The target is calmodulin.

Target sequence: MADQLTDDQISEFKEAFSLFDKDGDGCITTKELGTVMRSLGQNPTEAELQDMINEVDRDGNGTIDFPEFLNLMARKMKDTDSEEELKEAFRVFDKDQNGFISAAELRHVMTNLGEKLTDEVDEMIREADVDGDGQINYEEFVKVMMAK

Starting binder sequence: ERERERERERRRRRARRYLLKFLFQMAYLTVKFKRLFRSNSLGLSKSGYPLLPFFEAAILYLRFVKKVKEFEEAIETAKKIVSFFYDEFKRAIR

Computed backbone of the complex, before any changes:
Amino acid sequence: MADQLTDDQISEFKEAFSLFDKDGDGCITTKELGTVMRSLGQNPTEAELQDMINEVDRDGNGTIDFPEFLNLMARKMKDTDSEEELKEAFRVFDKDQNGFISAAELRHVMTNLGEKLTDEVDEMIREADVDGDGQINYEEFVKVMMAK
Amino acid sequence: ERERERERERRRRRARRYLLKFLFQMAYLTVKFKRLFRSNSLGLSKSGYPLLPFFEAAILYLRFVKKVKEFEEAIETAKKIVSFFYDEFKRAIR
């Protein structure tokens, strides 16, 4: 469980916890959770925020402390990546299923996000395009996603 | 002057690389959580705002912001990416 985490992993999670625990009192409240969610484009009600906290609140005090946060995040660490999940993620962008992500497909996704980064899309493809064909194949997609 | 413009362009190129990586990572995260939800592996909330997927998205966002530091356009785009994929996940588990 949580005791299988490296020191680097624990440090990263503590930094992430600090994003929510802005006053440093060791707990994430509905107020703090709501503030971060709104900054990331969500608009939960108080009831929805309470429901979220209730997912992990073992002691029923209406907050998330760092041990509860760490235990929740550690559950994901036991899940392994699969080839099918990676291919499904690639298909989010490869709408034509021709094995390549084109500039047009990236623009389409960015337009759905409300962005108008047409020149930036071409540059993004150029950064990932190892063989110079102006598109991103599955192997390049994985390299981009896994790059440090 | 011209040195400042070259540094600015280098920062912009780095931000684009990180933004593409972030976009792909968010898509992958969303696919992964959809599958975990369907398998009932994580006991995800049905209240419309599942906590673990949001925390994971926030962590990816934090990592991205640290890498781009001061490039506000990229940071605003990343917020939109989080919102888009988290909304897509919420819709898929309804």
């Amino acid at each position: 469980m949580a005791d299988q985490l490296t020191d680097d992993q624990i440090s990263e999670f503590k930094e992430a916890f600090s994003l929510f625990d802005k006053d440093g009192d060791g707990c994430i409240t509905t107020k703090e959770l709501g503030t971060v969610m709104r900054s990331l484009g969500q608009n939960p009600t108080e009831a929805e925020l309470q429901d979220m906290i209730n997912e992990v609140d073992r002691d029923g005090n209406g907050t998330i402390d760092f041990p509860e946060f760490l235990n929740l995040m550690a559950r994901k660490m036991k899940d392994t990546d699969s080839e099918e999940e990676l291919k499904e993620a690639f298909r989010v962008f490869d709408k034509d299923q021709n094995g390549f992500i084109s500039a047009a497909e990236l623009r389409h996704v960015m337009t759905n996000l409300g962005e108008k980064l047409t020149d930036e899309v071409d540059e993004m493809i150029r950064e990932a395009d190892v063989d110079g064909d102006g598109q991103i194949n599955y192997e390049e997609f994985v390299k981009v996603m896994m790059a440090k | 002057e011209r040195e400042r413009e070259r540094e600015r362009e280098r920062r912009r190129r780095r931000a684009r690389r990180y933004l593409l990586k972030f976009l792909f990572q968010m898509a992958y995260l969303t696919v992964k959580f959809k599958r975990l939800f369907r398998s009932n592996s994580l006991g995800l909330s049905k209240s419309g705002y599942p906590l673990l997927p949001f925390f994971e998205a926030a962590i990816l966002y934090l990592r991205f912001v640290k890498k781009v530091k001061e490039f506000e356009e990229a940071i605003e785009t990343a917020k939109k990416i989080v919102s888009f994929f988290y909304d897509e996940f919420k819709r898929a588990i309804r």

All structures and outcomes here come from computational prediction, and none has been tested by experiment.

## Candidate 1: F24R

F24, in the binder's first helix, sits among the target's F93, I101, F141, V144 and M145. With arginine in its place, the design ranks lower. R24 lies against target L86, M145 and M146, away from the aromatic residues, and binder L20 and K21 both lose target V144. A charged side chain probably cannot fill this hydrophobic pocket as the ring does.

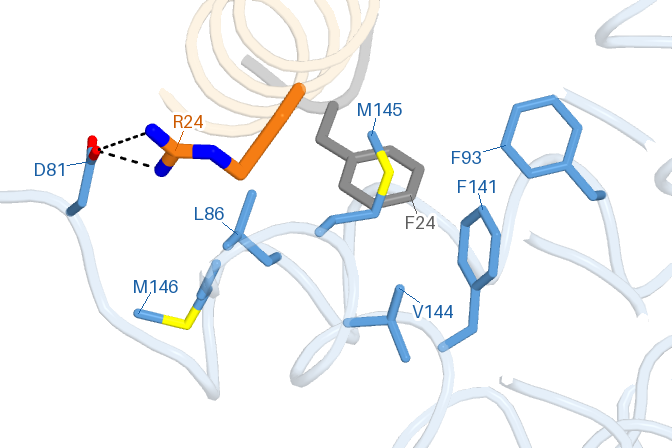
F24R near target F93, F141, V144 and M145, with the old side chain in gray, the new one in orange and target residues in blue. Here and below, any dashes link polar atoms that lie close in one sampled model; only those that persist from model to model count as bonds in the text.

## Candidate 2: R35K

Binder R35, further along the first helix, rests on target E85 and forms a salt bridge with E88. Lysine here is predicted to stabilize the complex, and the candidate becomes the template. K35 keeps both interactions, so positive charge still meets an acidic patch, but the contacts do not explain the gain.

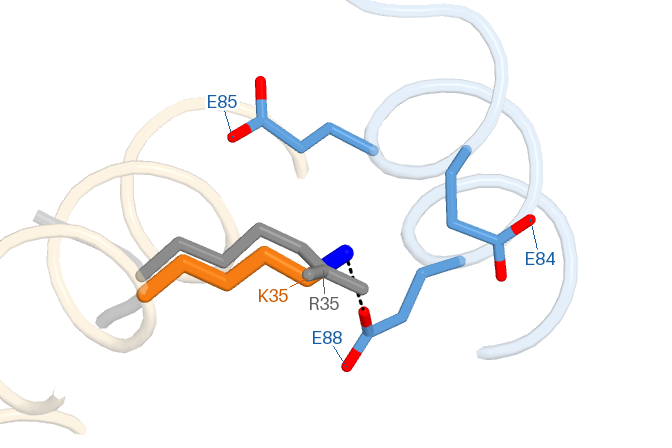
R35K beside target E84, E85 and E88.

## Candidate 3: A58V

In the binder's second helix, A58 touches target F20. The modelled interaction gets weaker with valine. V58 still meets F20, while neighboring I59 loses target M73. The branched side chain may be too bulky for this spot, nudging the helix out of place.

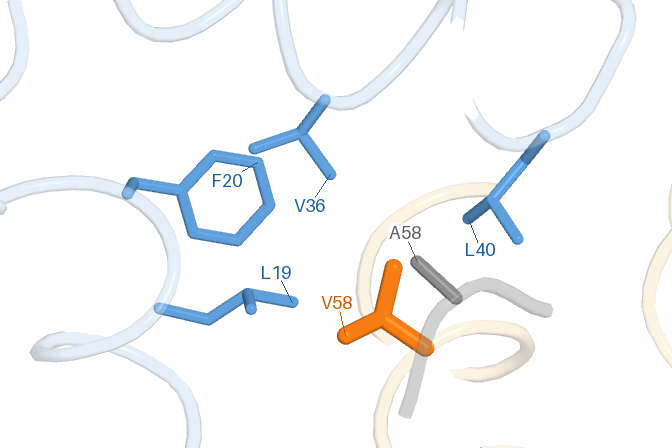
A58V with target L19, F20, V36 and L40.

## Candidate 4: F33H

F33 of the first helix lies against target K76. Changing it to histidine leaves the ranking about where it was, and the substitution is not kept. H33 makes the same contact, which suggests that a smaller, more polar ring serves equally well beside this lysine.

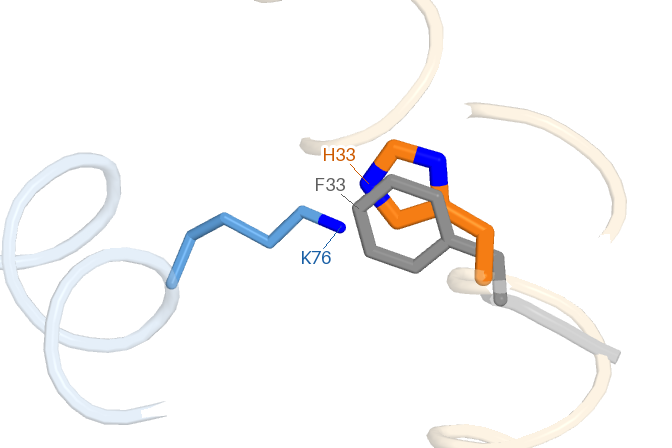
F33H next to target K76.

## Candidate 5: V31Y

Binder V31, in the first helix, nestles against target E85, E88 and A89. The tyrosine variant is far less likely to bind, by the model. Y31 retains only E88, and binder Y28 loses its packing against target D81. The space over A89 appears to fit a compact side chain and to exclude a large ring.

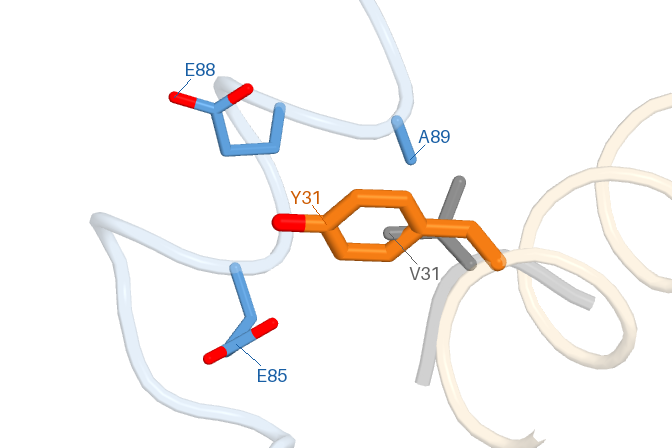
V31Y among target E85, E88 and A89.

## Candidate 6: L20W

L20, one turn from F24 on the binder, contacts target L106 and V144. Tryptophan is predicted to destabilize the complex severely. W20 reaches target L106, M124, I125 and F141 and hydrogen bonds to the M124 backbone, but binder K21 loses V144 and V31 loses E85. Accommodating the indole may shift the whole helix, at a cost that the added contacts do not repay.

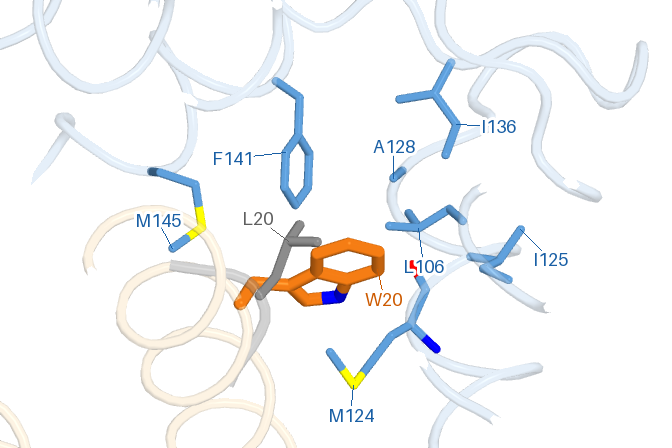
L20W with target L106, M124, I125 and F141.

## Candidate 7: Y49L

Near the start of the second helix, Y49 spans target M37, Q42, P44, E48 and M52. The leucine version is inferior by the score. L49 holds only the methionines, and binder L51 loses a backbone hydrogen bond to target E55. Leucine probably lacks the reach and polar tip to cover this mixed surface.

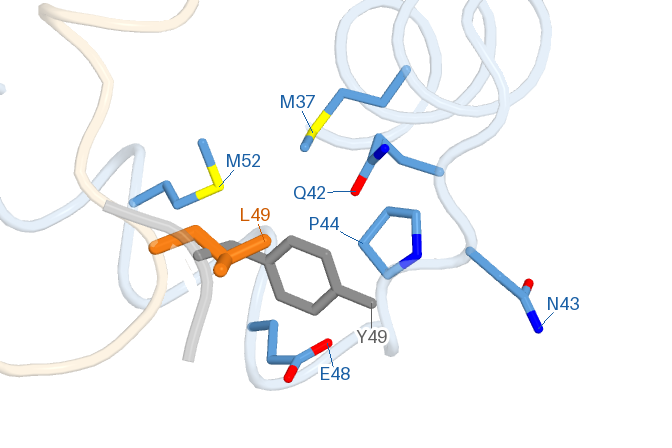
Y49L with target M37, Q42, P44, E48 and M52.

## Candidate 8: L36A

L36, late in the first helix, leans on target K76. Trimming it to alanine makes no appreciable difference to the ranking, and the template keeps leucine. A36 has no lasting contact with the target, while binder L44 picks up target R75. The leucine contact seems dispensable, or other adjustments make up for it.

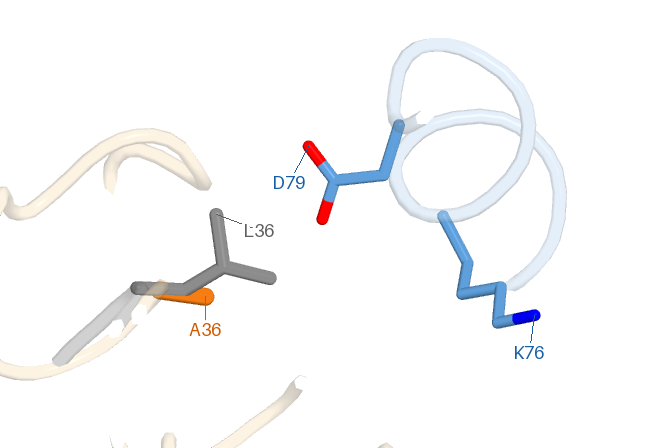
L36A near target K76 and D79.

## Candidate 9: R16K

In the template, R16 of the first helix packs against target E123 and pairs with its charge. Lysine scores about the same and is not carried forward. K16 bridges to target E120 instead and touches M124. With several glutamates nearby, either basic residue can apparently find a partner.

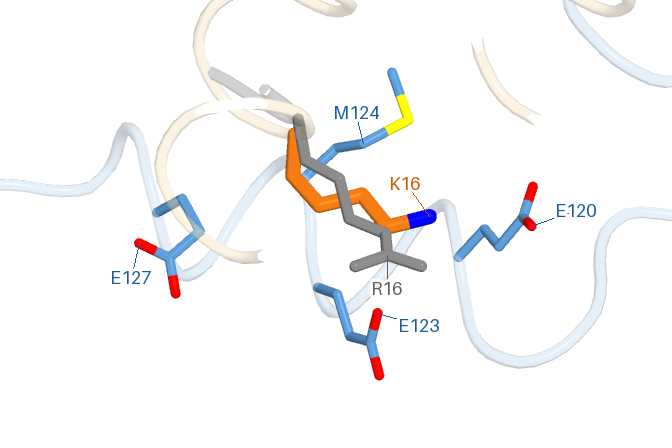
R16K with target E120, E123, M124 and E127.

## Candidate 10: Y86F

Y86, in the binder's third helix, rests against target Q42. Removing its hydroxyl weakens the modelled interaction. F86 only grazes Q42, and, farther away, binder Y28 and K32 lose contacts with target D81. The hydroxyl may help the ring sit against the polar glutamine.

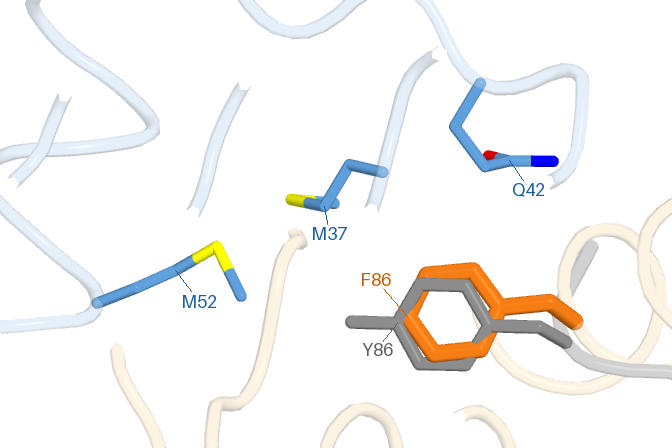
Y86F near target M37, Q42 and M52.

## Candidate 11: D87L

The next binder residue, D87, hydrogen bonds to the same target Q42. With leucine there, the candidate ranks below the template. L87 makes little contact with Q42 and cannot accept a hydrogen bond through its side chain, which is the likely cost.

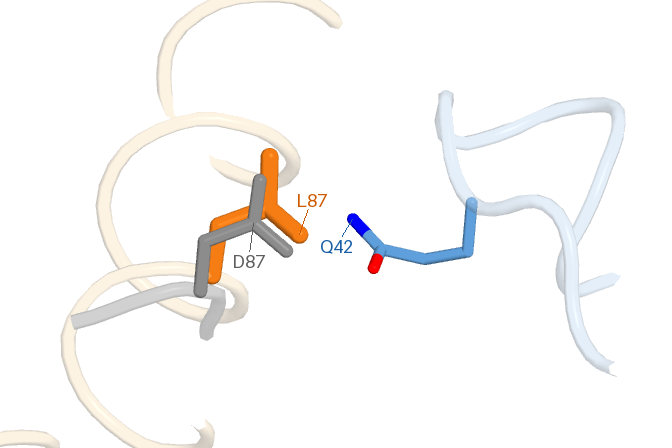
D87L beside target Q42.

## Candidate 12: Y61F

Y61 in the second helix packs against target L40. The model finds the phenylalanine variant about as likely to bind, so tyrosine stays. F61 preserves the L40 contact. Against this nonpolar partner the ring seems to be enough, in contrast to binder position 86.

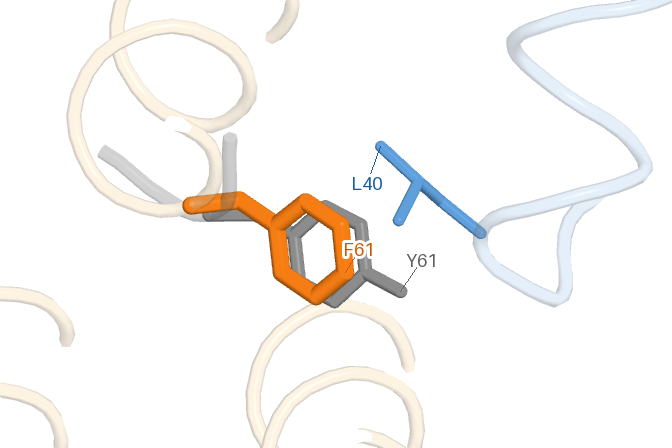
Y61F against target L40.

## Candidate 13: P50K

P50, early in the second helix, only brushes target M52 and E55. The lysine candidate is superior by the score and becomes the template, now carrying R35K+P50K. K50 packs against M52 without forming a salt bridge. Elsewhere, binder G43 gains a backbone hydrogen bond to target R75 and K35 bridges to E85, while Y49 lets go of M37 and Q42. The gain may come from the longer side chain, or from the backbone settling differently without proline.

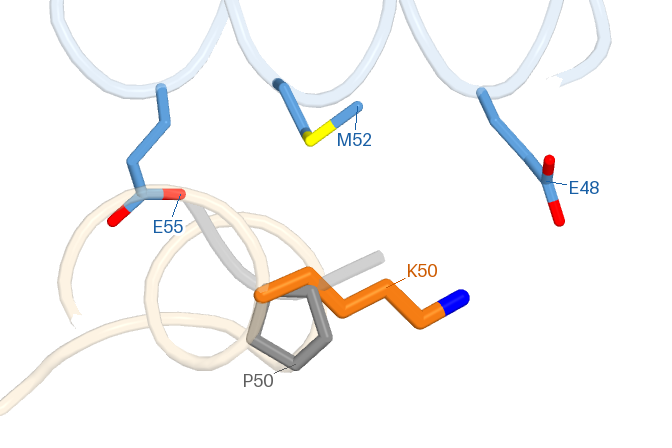
P50K with target E48, M52 and E55.

## Candidate 14: A58V

Valine again replaces the binder alanine that faces target F20, this time with K50 present. The design ranks far lower. V58 keeps F20, but in the first helix K32 loses target D79 and F33 loses K76. Both results at this position fit a tight space where extra bulk disturbs the fit elsewhere, although the contacts do not show why the penalty is larger here.

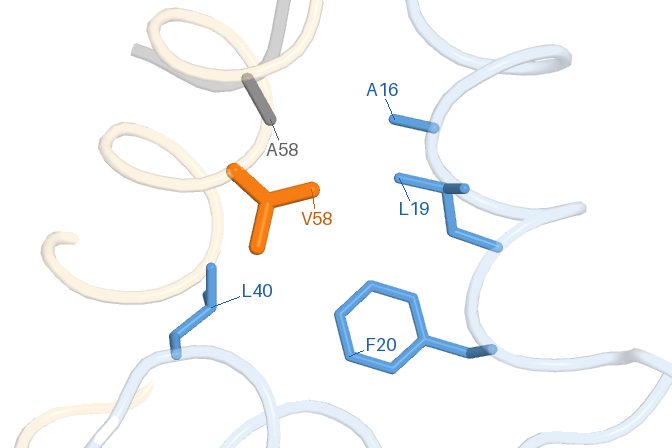
A58V with target A16, L19, F20 and L40.

## Candidate 15: K46P

K46, at the start of the binder's second helix, has no persistent contact with the target. Proline makes the modelled interaction stronger and joins the template. P46 has no stable target contact either, and the rest of the interface shows no change. Proline often suits the first turn of a helix, so it may help by steadying the binder's own shape.

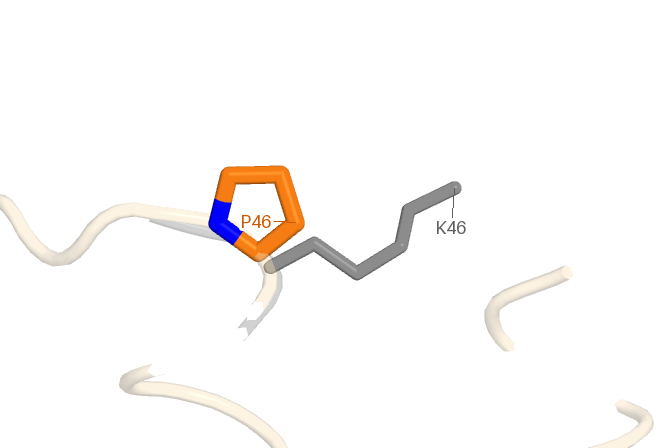
K46P, with no target residue close enough to be drawn.

## Candidate 16: Y28L

Y28, in the first helix, hydrogen bonds to target D81 and packs against D81, E85, L86, A89 and M145. Leucine is predicted to destabilize the complex. L28 keeps the other partners but loses D81 entirely. Tyrosine probably fits because its ring covers nonpolar surface while its hydroxyl reaches the aspartate.

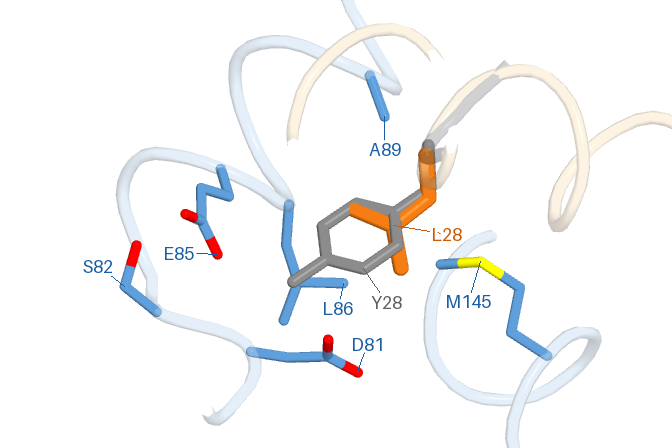
Y28L with target D81, E85, L86, A89 and M145.

## Candidate 17: L52F

L52 of the second helix lies on target L72 and M73. By the model, the phenylalanine variant is less likely to bind. F52 keeps both contacts and adds target K76, while binder K35 switches its salt bridge from E85 to E88. The ring may crowd this site, though the contacts give no clear cause.

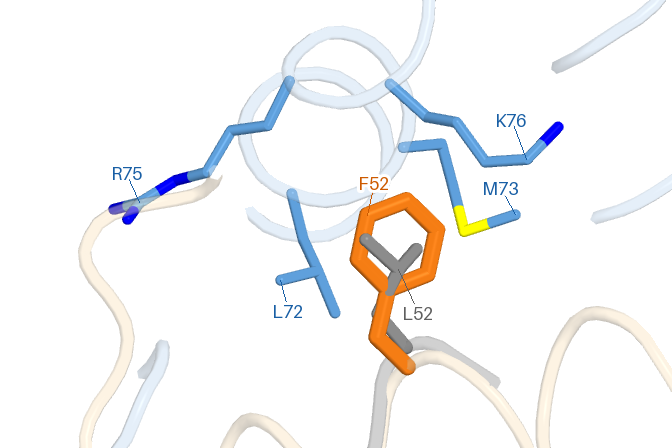
L52F near target L72, M73, R75 and K76.

## The resulting design

The best design is candidate 15, R35K+K46P+P50K. It ranks far higher than the start, and its interface is predicted with confidence.

Final binder sequence: ERERERERERRRRRARRYLLKFLFQMAYLTVKFKKLFRSNSLGLSPSGYKLLPFFEAAILYLRFVKKVKEFEEAIETAKKIVSFFYDEFKRAIR

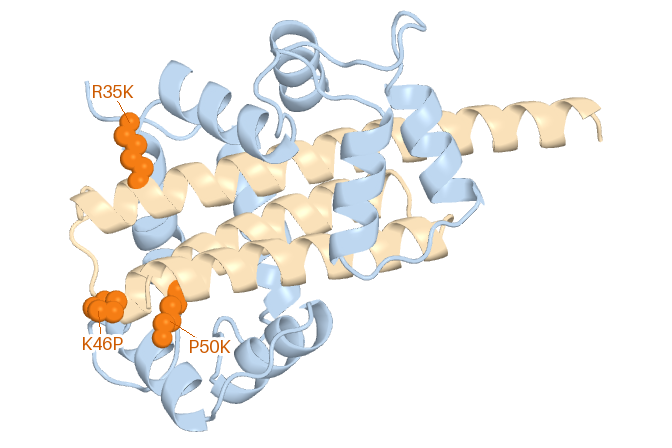
The final complex, with the target in pale blue, the binder in pale orange and the side chains changed from the start as orange spheres.

## What calmodulin wants from a binder

The predictions favor a binder that fills both of the target's hydrophobic pockets with closely fitting side chains. On the first helix, F24 occupies the pocket around target F93, F141 and M145, supported by leucine at 20, compact valine at 31 and tyrosine at 28, which also bonds to target D81. On the second helix, L51, F54 and F55 cover the pocket around target F20, L33 and L72, although these positions were not varied. Beside them, alanine is preferred at 58 and leucine at 52.

Around the pockets, the model favors matching the target's polar groups. Binder positions 16, 32 and 35 present positive charge to acidic residues, with lysine preferred over arginine at 35 and either acceptable at 16. Y86 and D87 suit target Q42. At the start of the second helix, proline at 46 and lysine at 50 are favored. Tyrosine outranks leucine at 49, but that comparison predates P50K, which changes its contacts. Binder positions 33, 36 and 61 tolerate the substitutions tried.

The predictions argue against charge at binder position 24, against removing the polar groups at 28, 86 and 87, and most strongly against extra bulk at 20, 31 and 58. As L20W and L52F show, touching more of the target does not by itself improve predicted binding.